The target is a DUF3861 domain-containing protein from Winogradskyella, and the sequence used here may represent one domain of it.

Target sequence: MKRNNTYNLKVEEVALKDETLKPSKSLEFQFENHDNVFDILDAIENKNLFNDSNQDKEFAIGLKLFSEVLIKNRKHEIFKEFSPHFKMFMQKLKAY

Starting minibinder, 92 residues: SEGLSPEAREFLEDAAETVVLYLLNGSFQTPEPKDESIASIIEDVAEAAEEAGLPLEEFAEILIDMLREEFPPDDDHFNRFVARLRAYVASQ

Backbone model:
Amino acid sequence: MKRNNTYNLKVEEVALKDETLKPSKSLEFQFENHDNVFDILDAIENKNLFNDSNQDKEFAIGLKLFSEVLIKNRKHEIFKEFSPHFKMFMQKLKAY
Amino acid sequence: SEGLSPEAREFLEDAAETVVLYLLNGSFQTPEPKDESIASIIEDVAEAAEEAGLPLEEFAEILIDMLREEFPPDDDHFNRFVARLRAYVASQ
Repeated sequence: MKRNNTYNLKVEEVALKDETLKPSKSLEFQFENHDNVFDILDAIENKNLFNDSNQDKEFAIGLKLFSEVLIKNRKHEIFKEFSPHFKMFMQKLKAY
Repeated sequence: SEGLSPEAREFLEDAAETVVLYLLNGSFQTPEPKDESIASIIEDVAEAAEEAGLPLEEFAEILIDMLREEFPPDDDHFNRFVARLRAYVASQ
């Protein structure tokens, strides 16, 4: 059994604020996670935090990507003061 | 405990902080514990014990004591993690 799940994420321009510009850029990369990310999405959706299903996806995916980087780099100067606040946020989210 | 080197204690404290965040960030958000996610974290614990130069059983039990302060004593997810970690240690 592999230690982590591997996912592909793609972000593509669809429509730009300046309508005279043609969408053309994309970013694609793989990331790993200890969790089944779709189980986390289901859990977030079941909390009924938002009136918009896209916000559930934005929140769940954003949280998983941000948190993995933070956890792996807890002692980096940009994270070390924030890390205890992130822990408290996650504890409150769990209890919600 | 009292016989721990400063380096071994540092590995334990680092492992505890990491495991708390991984548990909270992942399966602890689901209604029921997810053993697949727990297994991945246990592999990280085993690696940390090796790096610390401690027997896995000693490392794991000290870690559990440290983690117990972070979760309610009746937390099903934490209790499942503890049970799975101890089972892994016993299988080694």

The site is largely helical. The target's I71, F86 and M90 offer nonpolar surface among the basic side chains of R74, K75, K87 and K94, while R3, H34, D35, N36 and D39 form a more polar region. The binder meets the site mainly through its first two helices and the loop between them. All structures and binding effects described here are inferred by computation, and none has been measured. The starting binder is the first baseline.

Design 1 makes the substitutions E17L and L21M in helix 1. In the baseline, E17 forms a salt bridge with the target's R74, and L21 rests against target residues I71, R74 and K87. Predicted binding is reduced. L17 only grazes K87, and M21 shifts toward the target's L70 and F86 while keeping I71. Both positions let go of R74, a plausible cause, though their effects cannot be separated.

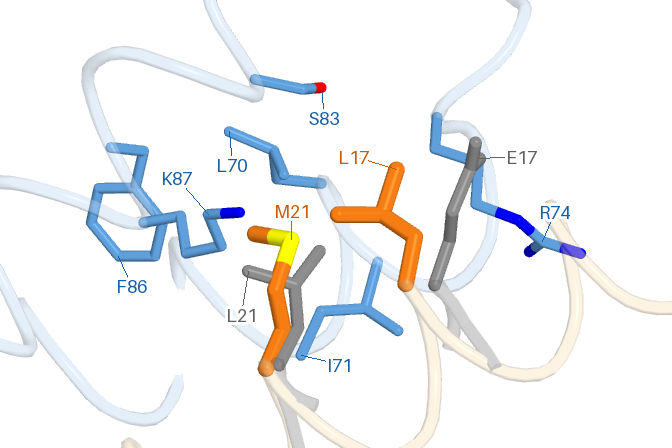
L21M and E17L, with old side chains in gray, new ones in orange, and target residues including I71, R74, F86 and K87 in blue. Here and below, any dashes link polar atoms that lie close in one sampled model; the text goes by what most predictions agree on, which may be fewer bonds.

Design 2 combines E17R with D75W, in a binder loop. The original acids pair with the target's R74 and K94, respectively. The combination is predicted to be severely damaging. No reliable bound arrangement emerges, so new contacts cannot be assigned. Repulsion between R17 and R74 is a reasonable suspect, perhaps compounded by removing the charge opposite K94.

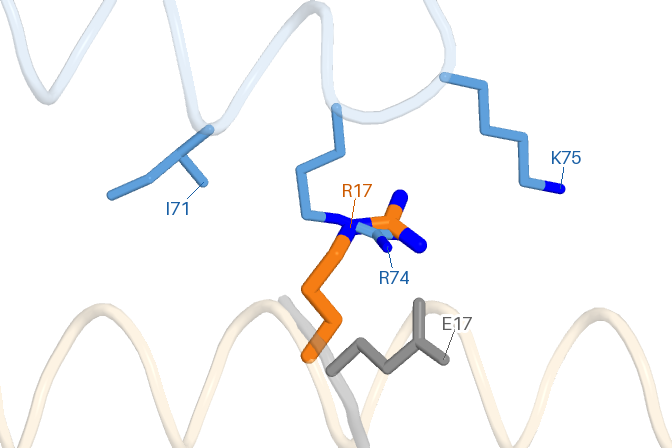
E17R, superimposed on the baseline pose, beside target residues I71, R74 and K75.

Design 3 carries L24Y in helix 1 and E36M in helix 2. L24 lies against the target's M90 and Q91, while E36 just brushes its M1 and N5. The pair is predicted to be neutral, and the baseline stays. Y24 keeps the leucine's partners and reaches target K94, M36 settles against M1, and the binder's H77 gains a hydrogen bond to K94. There seems to be room for these side chains, but the added contacts bring no evident gain.

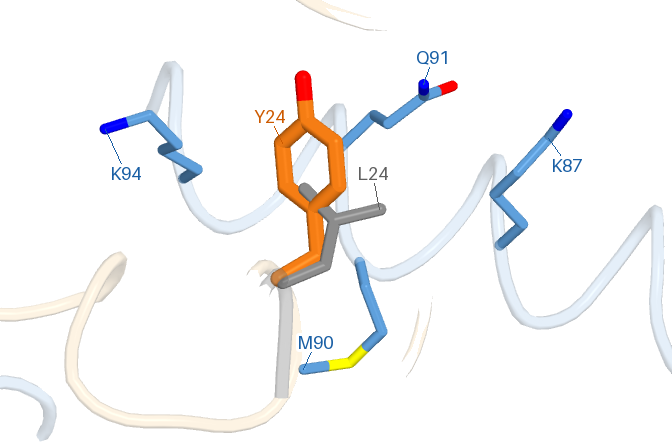
L24Y with target residues K87, M90, Q91 and K94.

Design 4 pairs E17R with I41T in helix 2, replacing the acid that bridges to target R74 and an isoleucine that leans on target H34. Predicted affinity falls sharply. The complex again cannot be modelled with confidence. Sharing E17R with design 2 casts suspicion on an arginine facing R74, although neither design tests it alone.

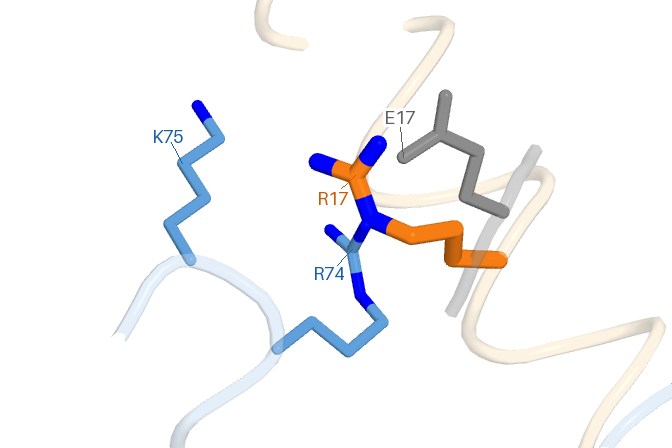
E17R, overlaid on the baseline pose, near target residues R74 and K75.

Design 5 makes the single substitution P33N near the start of helix 2, where the proline has no lasting contact with the target. It is predicted to be beneficial, and this design becomes the baseline. N33 sits against the target's N36 and hydrogen-bonds to its D39, so an amide able to donate a hydrogen bond probably suits this polar patch better than proline does. The interface also adjusts elsewhere, which may contribute. Binder E10 pairs with target K75, binder F28 reaches target I40, and binder S27 trades its backbone bond to D35 for contact with K94. The binder's Q29 leaves target M90 and L93.

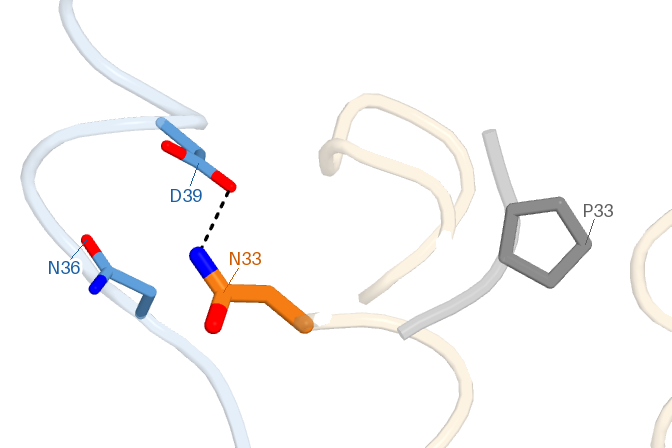
P33N with target residues N36 and D39, the earlier binder superimposed on the new pose.

Design 6 introduces L21A and S27D in helix 1. L21 touches the target's I71, R74 and K87, and S27 now touches its K94. Together they are predicted to be deleterious. A21 reaches only I71, while D27 forms a salt bridge with K94 and the backbone of binder G26 bonds to target D35. The lost leucine packing likely outweighs these polar additions.

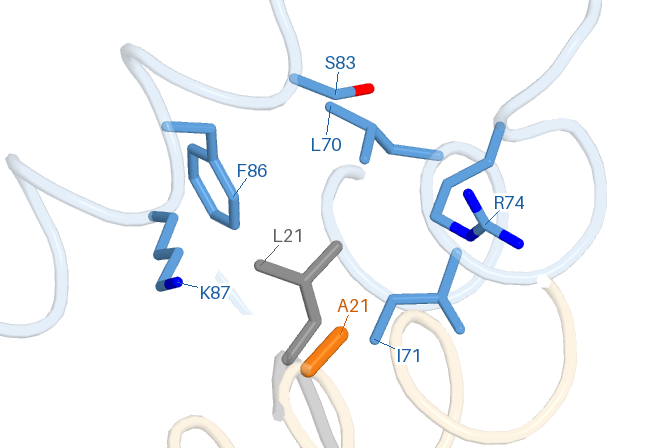
L21A among target residues including I71, R74, F86 and K87.

Design 7 makes the substitutions E17Q and L21I. Both original residues contact target R74, with L21 also meeting I71 and K87. Predicted affinity falls. Q17 stays against R74 without the salt bridge and hydrogen-bonds to K87, while I21 touches the target's I71 and F86. Like methionine, isoleucine is hydrophobic yet misses R74 and K87, which suggests that shape matters at position 21. E17Q may share the blame.

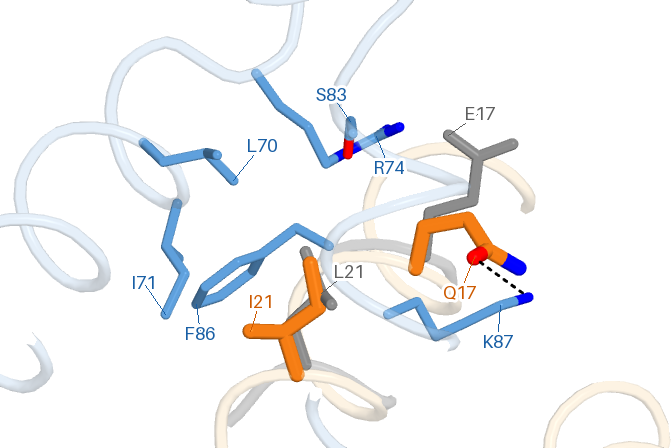
L21I and E17Q with target residues including I71, R74, F86 and K87.

Design 8 joins E17K to E70P in helix 3. The glutamates form salt bridges with the target's R74 and K87, respectively. The result is predicted to be damaging. K17 finds no stable partner, P70 only skims target K87 and Q91, and binder E10 loses its pairing with K75. Poorer charge complementarity is the likely reason, and proline may also disturb helix 3.

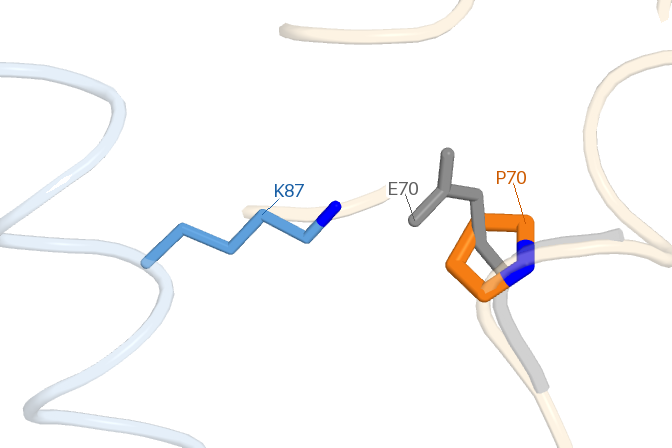
E70P beside target residue K87.

Design 9 contains T30I, in the loop after helix 1, and E36D. T30 hydrogen-bonds to target D39 through both backbone and side chain, whereas E36 has no consistent partner. Predicted binding is unchanged, and neither substitution is kept. I30 preserves the backbone bond and rests against D39, and D36 remains out of contact. The threonine hydroxyl therefore appears dispensable.

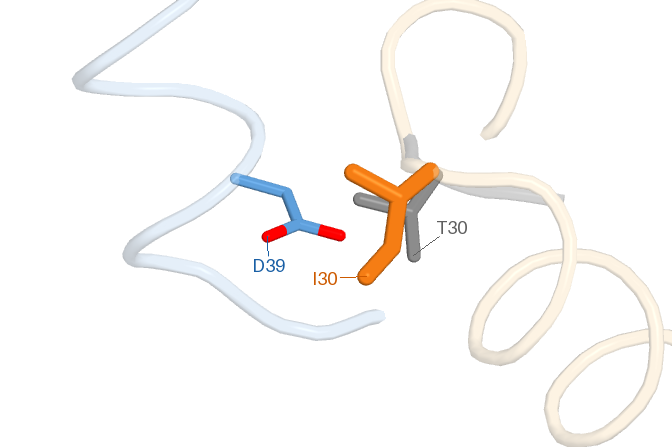
T30I beside target residue D39.

Design 10 places D14N and E17P in helix 1. D14 pairs with the target's R74 and K75, and E17 with R74. These substitutions are predicted to be tolerated, with no gain to displace the baseline. N14 hydrogen-bonds to R74 and touches K75, and P17 still lies against R74. Binder E10 loses its salt bridge, while binder L24 and F28 gain contact with target K87 and M90, respectively. The salt bridges here seem replaceable when neutral residues maintain contact and L21 is present.

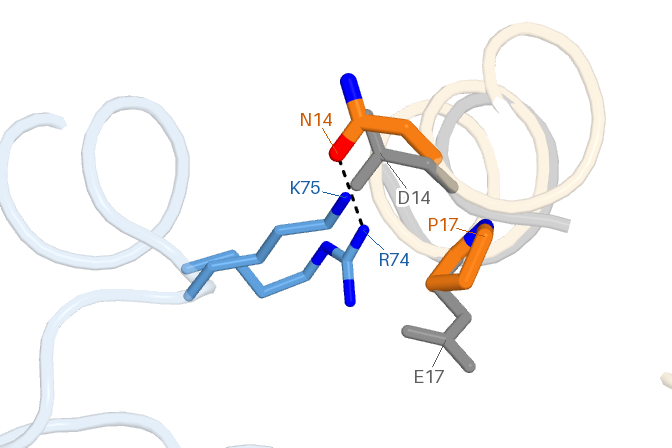
D14N and E17P with target residues R74 and K75.

Design 11 makes Y22R in helix 1 and E36L in helix 2. Y22 lies against the target's H34 and I71, and E36 makes no persistent contact. Predicted affinity rises, and both substitutions join P33N in the baseline. R22 retains the tyrosine's partners and adds a salt bridge to target E68. L36 meets target M1, and binder F28 reaches M90. Arginine plausibly helps by combining a long stem for packing with a charge that matches E68. A similar M1 contact accompanies no gain in design 3, but neither substitution is isolated here.

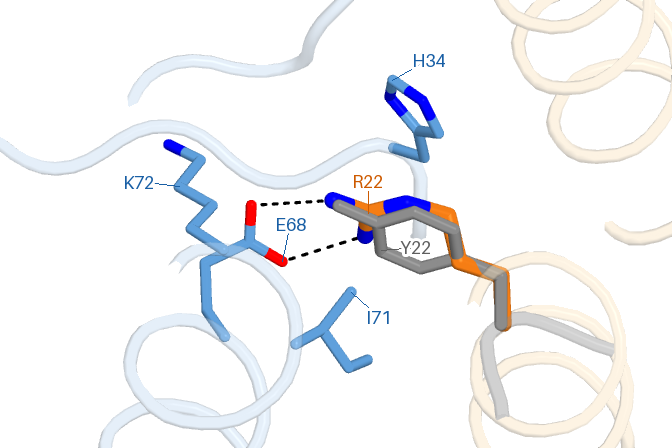
Y22R with target residues H34, E68, I71 and K72.

Design 12 makes E2D in the binder's N-terminal loop, where E2 does not steadily engage the target. The substitution is predicted to be neutral and is not retained. D2 is equally detached, and although binder D14 picks up contact with target K75, little effect is expected from exchanging acids away from the interface.

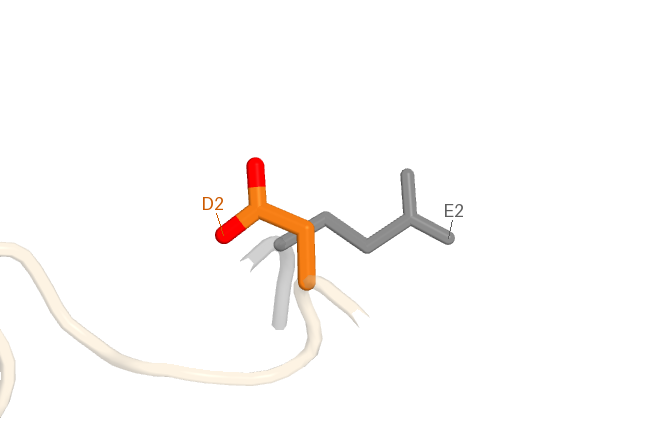
E2D, with no target residue near enough to be drawn.

Design 13 makes D75E at the loop position that pairs with target K94. Predicted binding is unchanged, so the baseline keeps D75. E75 forms the same salt bridge, suggesting that a loop and a flexible lysine can accommodate either length of acid.

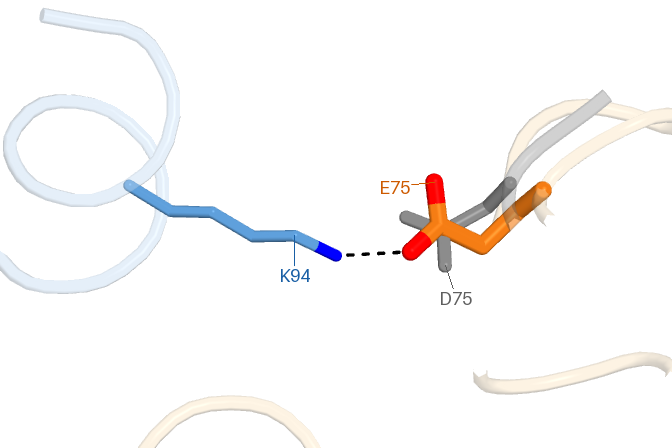
D75E beside target residue K94.

Design 14 combines N25A in helix 1 with F28L in the following loop. N25 hydrogen-bonds to target S67 and, through its backbone, to K64. F28 touches the target's I40, A43, K47, M90, L93 and K94. The pair is predicted to be advantageous and enters the baseline. A25 keeps only the backbone bond, and L28 only A43 and K47. Nearby, binder G26 gains a backbone bond to target D35 and binder Q29 settles against I40, while binder D14 gains packing with K75. The smaller side chains may let this segment seat better, but the contacts alone do not explain the gain or show which substitution supplies it.

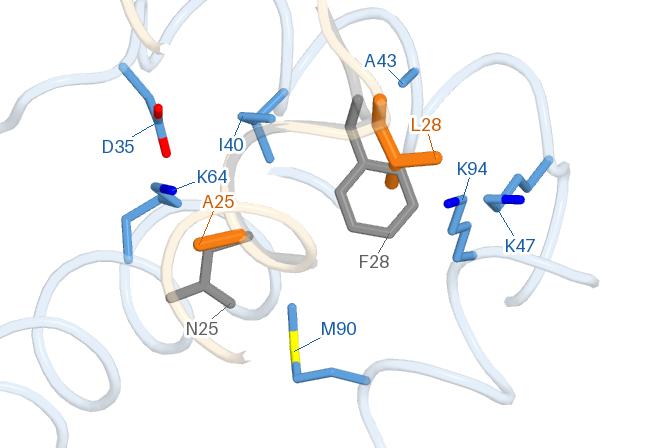
F28L and N25A with target residues including D35, I40, A43, K47 and K64.

Design 15 makes E17K and R22K in helix 1. E17 pairs with target R74, and R22 pairs with target E68 while touching H34 and I71. Predicted binding is reduced. K17 puts its positive charge close to R74, and K22 retains only I71, although binder L24 gains contact with K87. Repulsion and the lost E68 bridge probably both count. In this model, lysine does not reproduce arginine's contacts despite sharing its charge.

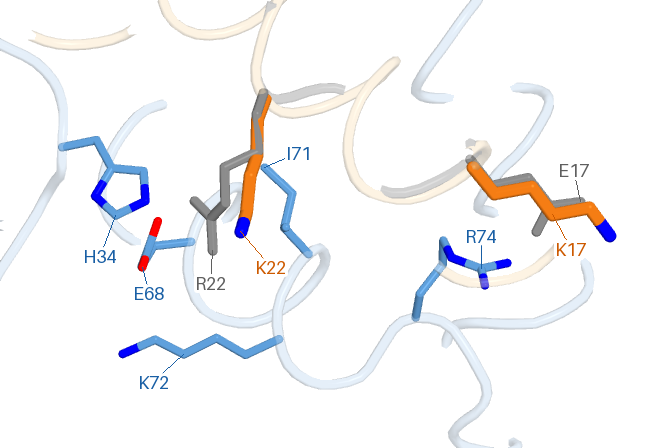
R22K and E17K with target residues including H34, E68, I71 and R74.

Design 16 makes L21S alone, replacing the leucine that lies against the target's I71, R74 and K87. It is predicted to be deleterious. S21 touches only I71, and binder E17 loses its salt bridge to R74. A small polar residue likely leaves this nonpolar surface poorly covered, and leucine may also help hold R74 in position.

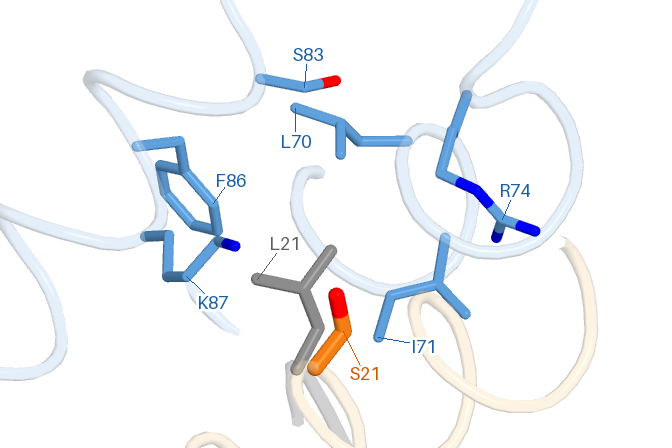
L21S among target residues including I71, R74, F86 and K87.

The best design overall is design 14, which carries Y22R, N25A, F28L, P33N and E36L. Its predicted binding is greatly improved over the start, and its interface is modelled with confidence.

Final sequence: SEGLSPEAREFLEDAAETVVLRLLAGSLQTPENKDLSIASIIEDVAEAAEEAGLPLEEFAEILIDMLREEFPPDDDHFNRFVARLRAYVASQ

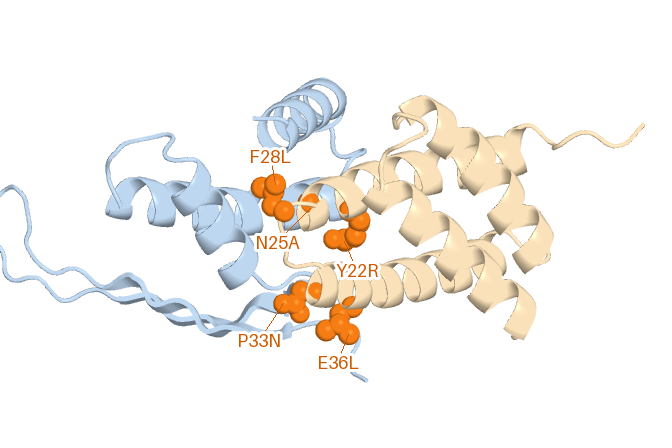
The whole final complex, with the target in pale blue, the binder in pale orange, and side chains that differ from the start as orange spheres.

The predictions favor a binder whose first helix places leucine at position 21 against the target's I71, R74 and K87, with V20 and L24 extending the packing across K87, M90 and Q91. Acidic side chains face the target's basic residues: binder E10, D14 and E17 meet R74 and K75, binder E43, D44 and E47 surround R3, and binder E70 and D75 pair with K87 and K94. Not all need be charged, since N14 with P17 is tolerated, and the acids around R3 are untested.

The target's acidic spots favor hydrogen-bond donors or positive charge, namely asparagine at binder position 33 for D39 and arginine at 22 for E68, the latter tested together with leucine at 36. Alanine at 25 and leucine at 28 are favored as a pair, while binder positions 2, 24, 30 and 36 allow some variation and 75 accepts either acid. The main things to avoid are replacing L21 and putting a positive charge at position 17, opposite the target's R74. Every design that does either has lower predicted affinity.